Student: The target is an alpha/beta hydrolase from Tenacibaculum: MKPKLLIISDLWGFSNSNWISMYQKLLVNSYDIVLYDAPKLAAINATNLTEEEIHKQFVNGGIKKAVDKLVATETEKIDVLAFSIGGTIVWKAALKGLKVKSLLSVSSTRLRKETKKPKTEIQLLFGENDMYKPGKDWFKTLKVNYKVIEKLNHNMYKEQQIANLVCENLNITHHENINIR

The starting minibinder is: QSLKERLEALLWRLEQAPKRVMREYREARAKGDKAEMAALEKEADALMKLFDKTEDAIEEEEEAQKKKKNQ

Computed backbone of the complex, before any changes:
């Protein structure tokens, strides 16, 4: 029986998102994958909306709705892979009681605004050129594990090389958990 | 133009400024100019802090307007 892995999307969700298949293919043998569409968690109908319009709805209550929905839906301890706004949702949900075993968050937005770190195993991944990447003082204050990948930008998680890196990390963690028994 | 609309216009401009800084950062990196890279990182951090303060002010103005309607 494979452990469950929650994957939480960027603000576009997973509809018509070809890039998510890279992760699913690399993780299918290690995890039972459950996809959470961030706009759906936030009760945002993204049909024919611009990125700005969707972002505005997230900021004006959507994030809170998504956090509350996730906390209410997931009651067992879980591993999470999150992208962009999905990382903020899980971070806030963990602070609000979501039982997170581990969080790997890629290109997360709005973390620069957080002043408290959840008590869970967290690894953050940012491109060097990601304008939403927190400043060096934030990382020092929060003392969270992170990596910065040279030359890459906010959308790096849509690249095969990043999917390979992320999934290799997750597969190593899976093997470690099995060996602990 | 309402206060909220002025804040939203400022927010849009503040969103564009970090994009400019990131473009200049990539140019500095291509030239190997580490001092300029460090200066641009600090500028980007300052601009994002100002963006966040502006966004928070918009949220506060929205809440104040809702309270006036509800009394």
């Amino acid at each position: 029986m494979k452990p469950k892995l929650l994957i939480i999307s960027d603000l576009w969700g997973f509809s018509n998102s070809n890039w998510i298949s890279m992760y699913q293919k690399l993780l299918v043998n290690s995890y039972d994958i459950v996809l959470y569409d961030a706009p759906k968690l936030a009760a945002i109908n993204a049909t024919n909306l611009t990125e700005e319009e969707i972002h505005k709805q997230f900021v004006n209550g959507g994030i809170k709705k998504a956090v509350d929905k996730l906390v209410a839906t997931e009651t067992e301890k879980i591993d999470v892979l999150a992208f962009s706004i999905g990382g903020t949702i899980v971070w806030k949900a963990a602070l609000k009681g979501l039982k997170v075993k581990s969080l790997l968050s890629v290109s997360s937005t709005r973390l620069r605004k957080e002043t408290k770190k959840p008590k869970t195993e967290i690894q953050l991944l940012f491109g060097e050129n990601d304008m939403y990447k927190p400043g060096k003082d934030w990382f020092k204050t929060l003392k969270v594990n992170y990596k910065v990948i040279e030359k890459l930008n906010h959308n790096m998680y849509k690249e095969q090389q990043i999917a390979n890196l992320v999934c290799e990390n997750l597969n190593i963690t899976h093997h470690e958990n099995i060996n602990i028994r | 133009q309402s206060l909220k609309e002025r804040l939203e216009a400022l927010l849009w401009r503040l969103e564009q400024a970090p994009k400019r800084v990131m473009r200049e950062y990539r140019e500095a990196r291509a030239k190997g100019d580490k001092a300029e890279m460090a200066a641009l990182e600090k500028e980007a951090d300052a601009l994002m802090k100002l963006f966040d303060k502006t966004e928070d002010a918009i949220e506060e103005e929205e809440e104040a307007q809702k309270k006036k309607k509800n009394q």

Tutor: Every structure and binding effect here is inferred by computation, not measured.

Student: Do E to Q at position 24 and R to I at position 26 make the binder bind better?

Tutor: Yes, predicted binding goes up. Both sit in the binder's first helix. Position 24 has no lasting target contact either way, while I26 rests against target N129, as the arginine did. Isoleucine may cover that spot more compactly, but neither substitution is tested alone. This variant becomes the working design.

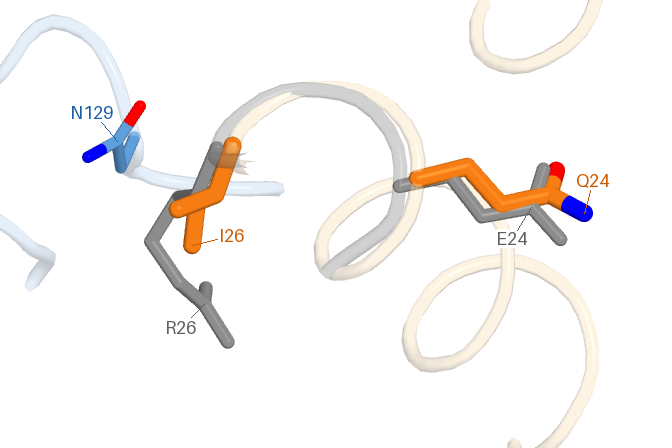
R to I at position 26 and E to Q at position 24, with target N129; in close-ups, old side chains are gray, new ones orange and target residues blue. Throughout, dashed lines are the polar contacts of just the one model drawn; the text goes by what most predictions agree on, which may be fewer bonds.

Student: Tell me plainly whether A to R at position 44 helps or harms.

Tutor: It helps, by prediction. The alanine, in the second helix, made no stable contact. Arginine reaches a target loop, lying against M131 and hydrogen-bonding to the backbone of K133. Those gains seem to outweigh the nearby positive charge of K133, and R44 is kept.

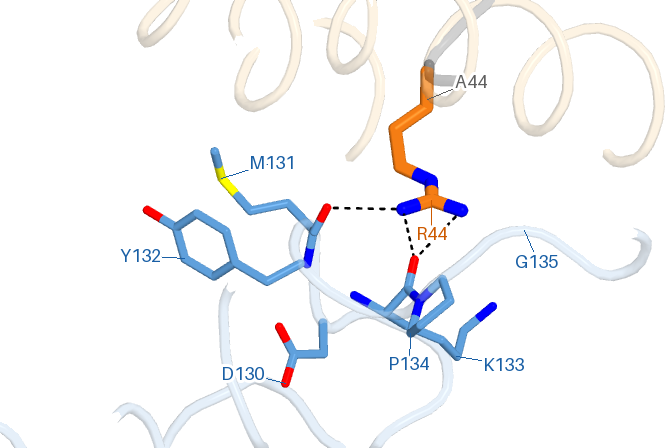
A to R at position 44, with the target loop from D130 to G135.

Student: Does E to L at position 59 loosen the hold on the target?

Tutor: No, the modelled hold becomes firmer. The glutamate had no regular partner, whereas leucine nestles against target V59 and N60, probably adding nonpolar contact from farther along the second helix. L59 joins the working design.

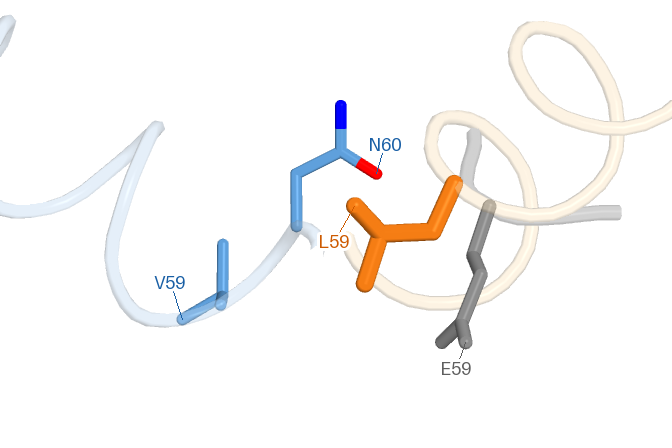
E to L at position 59, with target V59 and N60.

Student: Do K to E at position 19 and M to F at position 37 do anything to binding?

Tutor: Yes, they greatly weaken it in the prediction. Binder K19 lay against target M131, and M37 grazed target E128; neither replacement keeps its contact. Binder R29 also parts from target K151. Glutamate's shorter carbon chain may cover M131 poorly, but either substitution could be responsible. Both are dropped.

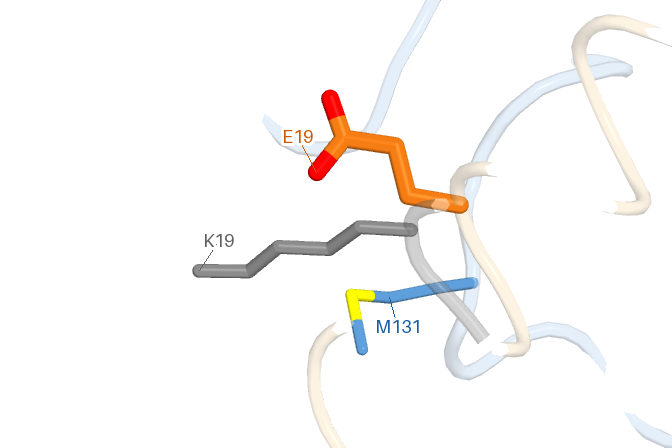
K to E at position 19, with target M131.

Student: Are R to M at position 29 and E to K at position 55 expected to increase affinity?

Tutor: No, a large decrease is expected, and the variant cannot be placed reliably on the target. Binder R29 formed salt bridges with target E128 and E150. Binder E55 paired with target R110, hydrogen-bonded to H55 and touched V59. Removing one charge and reversing the other plausibly undoes pairing on both helices, so the working design stands.

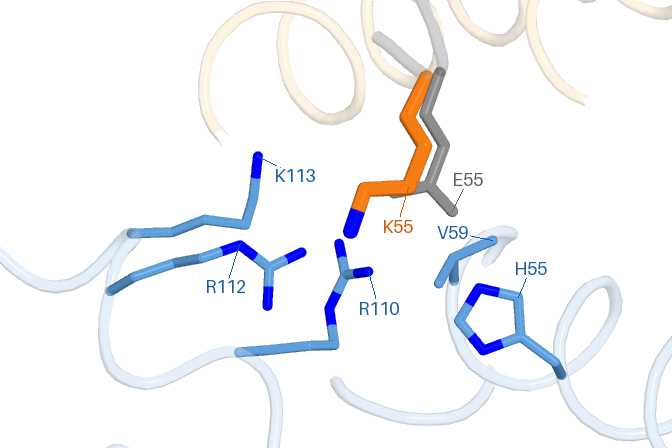
E to K at position 55, laid onto the earlier design's pose, with target H55, V59, R110, R112 and K113.

Student: True or false: M to L at position 48 changes binding very little.

Tutor: True, as predicted. Methionine touched target R112 and Y132; leucine keeps only R112, while binder E41 gains a salt bridge to target K133. Either nonpolar side chain seems to serve, and M48 stays for now.

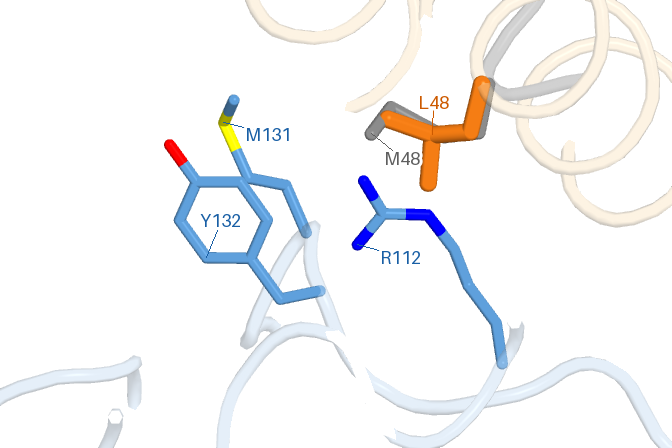
M to L at position 48, with target R112, M131 and Y132.

Student: Does K to P at position 66 improve binding?

Tutor: No, predicted binding stays about the same. Neither residue engages the target, though binder R44 loses a hydrogen bond to the backbone of target D130. Proline disrupts helices, but perhaps matters little so near the chain's end. It is not kept.

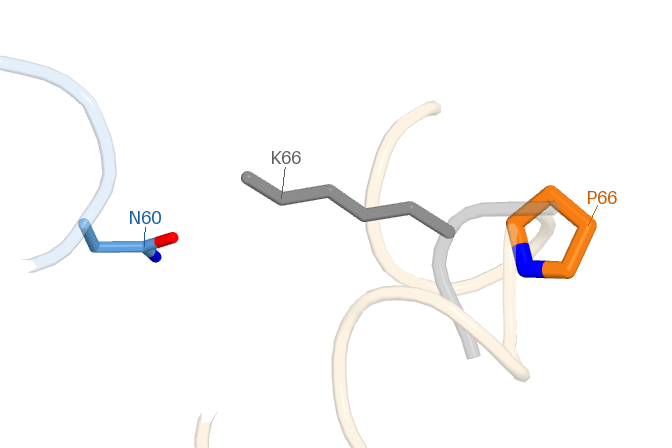
K to P at position 66, with target N60.

Student: Does D to N at position 52 help or harm?

Tutor: It harms predicted binding severely. Aspartate formed a salt bridge with target R112 and touched K113. Asparagine still touches and hydrogen-bonds to R112, but has no charge. Binder R44's contacts also shift, and M48 leaves target Y132. Since the two side chains are so alike in shape, charge is probably what counts. D52 stays.

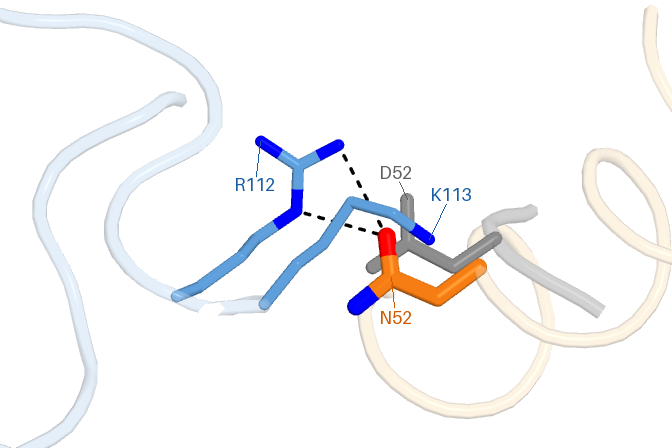
D to N at position 52, with target R112 and K113.

Student: Do D to H at position 52 and D to E at position 56 reduce the hold?

Tutor: Yes, the computed hold is greatly reduced, with no trustworthy bound arrangement. These aspartates paired with target R112 and K113, respectively. Histidine again removes the negative charge at 52, the likely trouble, although the longer glutamate may contribute. Neither is adopted.

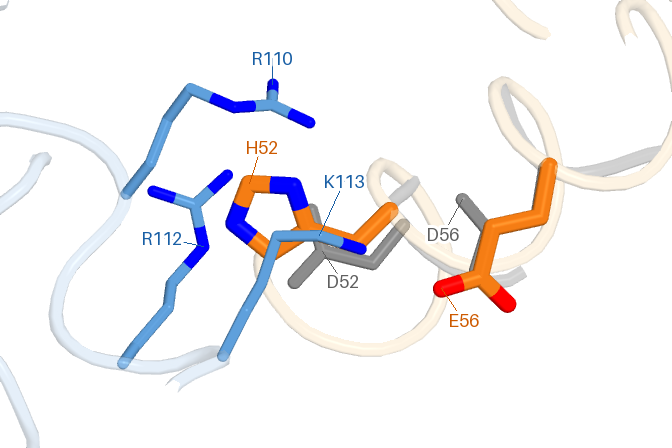
D to H at position 52 and D to E at position 56, laid onto the earlier design's pose, with target R110, R112 and K113.

Student: Does D to N at position 45 affect binding at all?

Tutor: Not really, it is predicted to be neutral. Aspartate only skimmed target G135 and K136, and asparagine skims K133, P134 and G135. Unlike D52, this acid had no salt bridge to lose, which may explain the tolerance. The working design is unchanged.

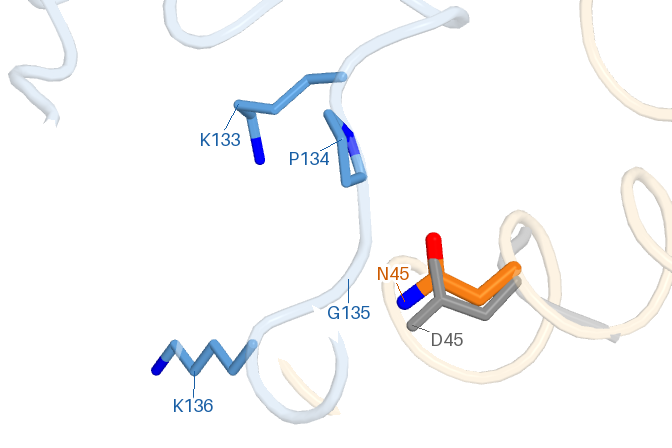
D to N at position 45, with target K133, P134, G135 and K136.

Student: Should D to Q at position 56 and L to I at position 59 raise affinity?

Tutor: No, a decrease is expected. Glutamine gives up the salt bridge to target K113, and isoleucine touches target V59 but no longer N60. Lost charge, altered shape or both could account for it. D56 and L59 remain.

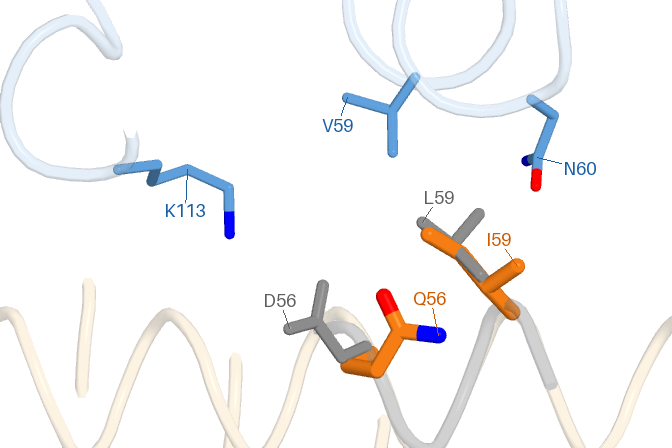
D to Q at position 56 and L to I at position 59, with target V59, N60 and K113.

Student: True or false: P to M at position 18 with M to L at position 48 makes little difference.

Tutor: False; predicted binding improves. Proline touched target M131, whereas M18 meets target Y132. L48 retains R112 and Y132, binder F51 comes against that tyrosine, and binder E15 hydrogen-bonds to it, although L59 slips off target N60. Leucine at 48 was neutral alone, which points to M18, possibly helped by L48. Removing proline may also steady the first helix. Both substitutions enter the working design.

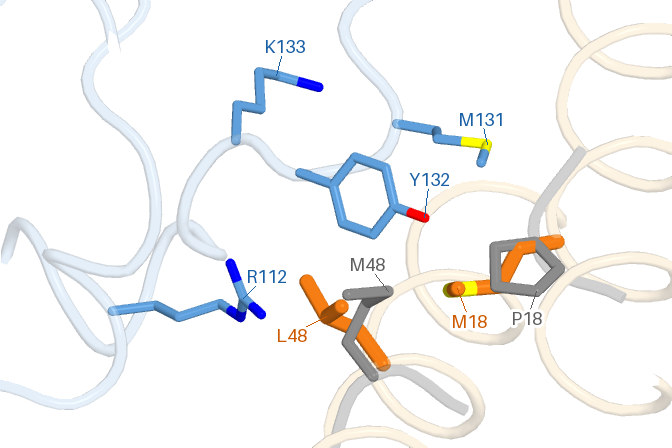
P to M at position 18 and M to L at position 48, with target R112, M131, Y132 and K133.

Student: Does F to Y at position 51 give better binding?

Tutor: No, modelled binding is about level. Either ring leans on target Y132, so the hydroxyl apparently adds little. Elsewhere, target K56 gains a salt bridge with binder E8 but also nears the like charge of binder K4. F51 stays.

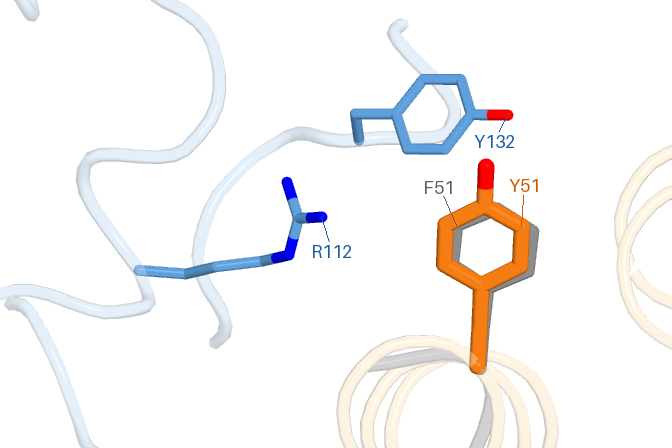
F to Y at position 51, with target R112 and Y132.

Student: Is R to K at position 29 helpful or harmful?

Tutor: Neither, according to the prediction. Lysine preserves the salt bridges to target E128 and E150 while leaving K151, suggesting that positive charge matters more than which residue supplies it. R29 is retained.

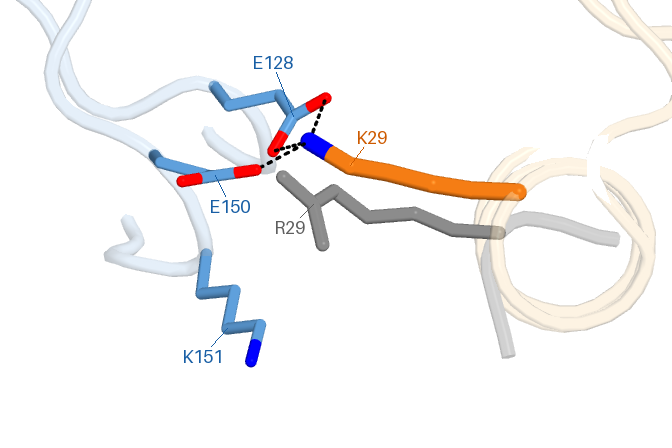
R to K at position 29, with target E128, E150 and K151.

Student: Does combining R to K at position 29 with D to N at position 45 weaken the hold?

Tutor: No, the predicted hold is essentially unaffected, as with each separately. K29 still pairs with target E128 and E150, N45 just brushes target G135, and binder E41 trades target K136 for K133. The working design stays.

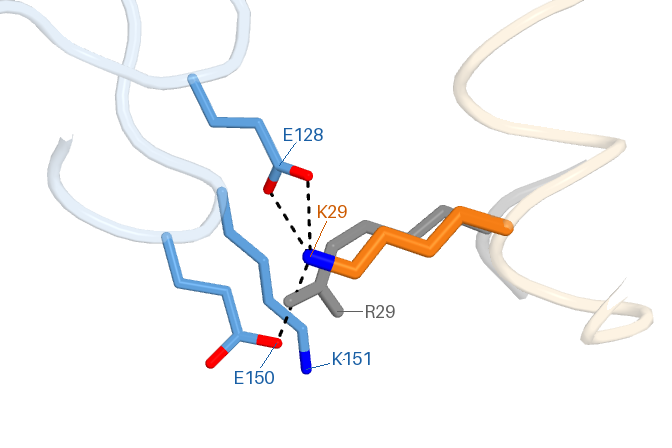
R to K at position 29, with target E128, E150 and K151.

Student: Do E to K at position 15 and R to W at position 29 change binding?

Tutor: Yes, they are predicted to weaken it. K15 touches target M131 but loses the hydrogen bond to Y132. W29 touches only target K151, abandoning E128 and E150. That fits a need for positive charge at 29, though position 15 may share the cost. Neither is kept.

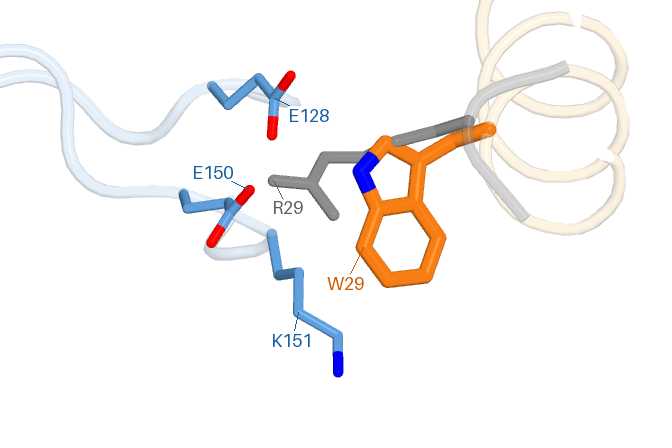
R to W at position 29, with target E128, E150 and K151.

Student: Which design is best overall?

Tutor: The one carrying M18, Q24, I26, R44, L48 and L59. It is predicted to bind far better than the start, with a confidently modelled interface: QSLKERLEALLWRLEQAMKRVMRQYIEARAKGDKAEMAALEKERDALLKLFDKTEDAILEEEEAQKKKKNQ

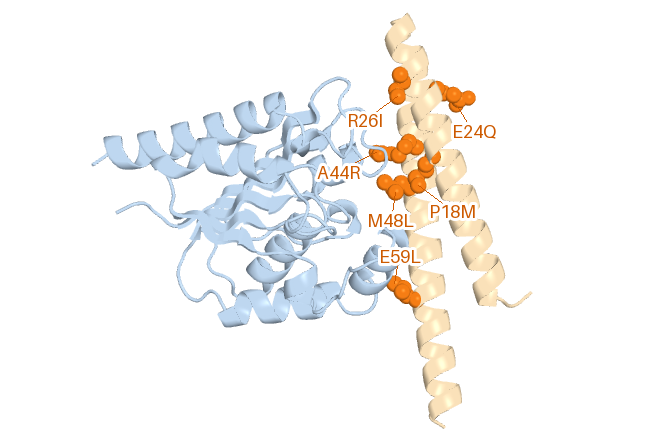
The final complex, with the target pale blue, the binder pale orange and side chains that differ from the start as orange spheres.

Student: What does this target want from a binder?

Tutor: The predictions favor matched charges around a nonpolar patch. Binder D52, E55 and D56 meet target R112, R110 and K113, with the clearest evidence for an acid at 52. Arginine or lysine at binder position 29 meets target E128 and E150.

They also favor covering the target loop from N129 to Y132 with binder M18, K19, M22, I26, L48 and F51, supported by hydrogen bonds from E15 to target Y132 and Y25 to target E128. The long R44 reaches that loop's backbone, and leucine at 59 suits the area near target V59.

Avoid neutralizing or reversing the paired charges, and be wary of glutamate at 19 together with phenylalanine at 37. Positions 45 and 66 tolerate the substitutions tried, but show no predicted gain.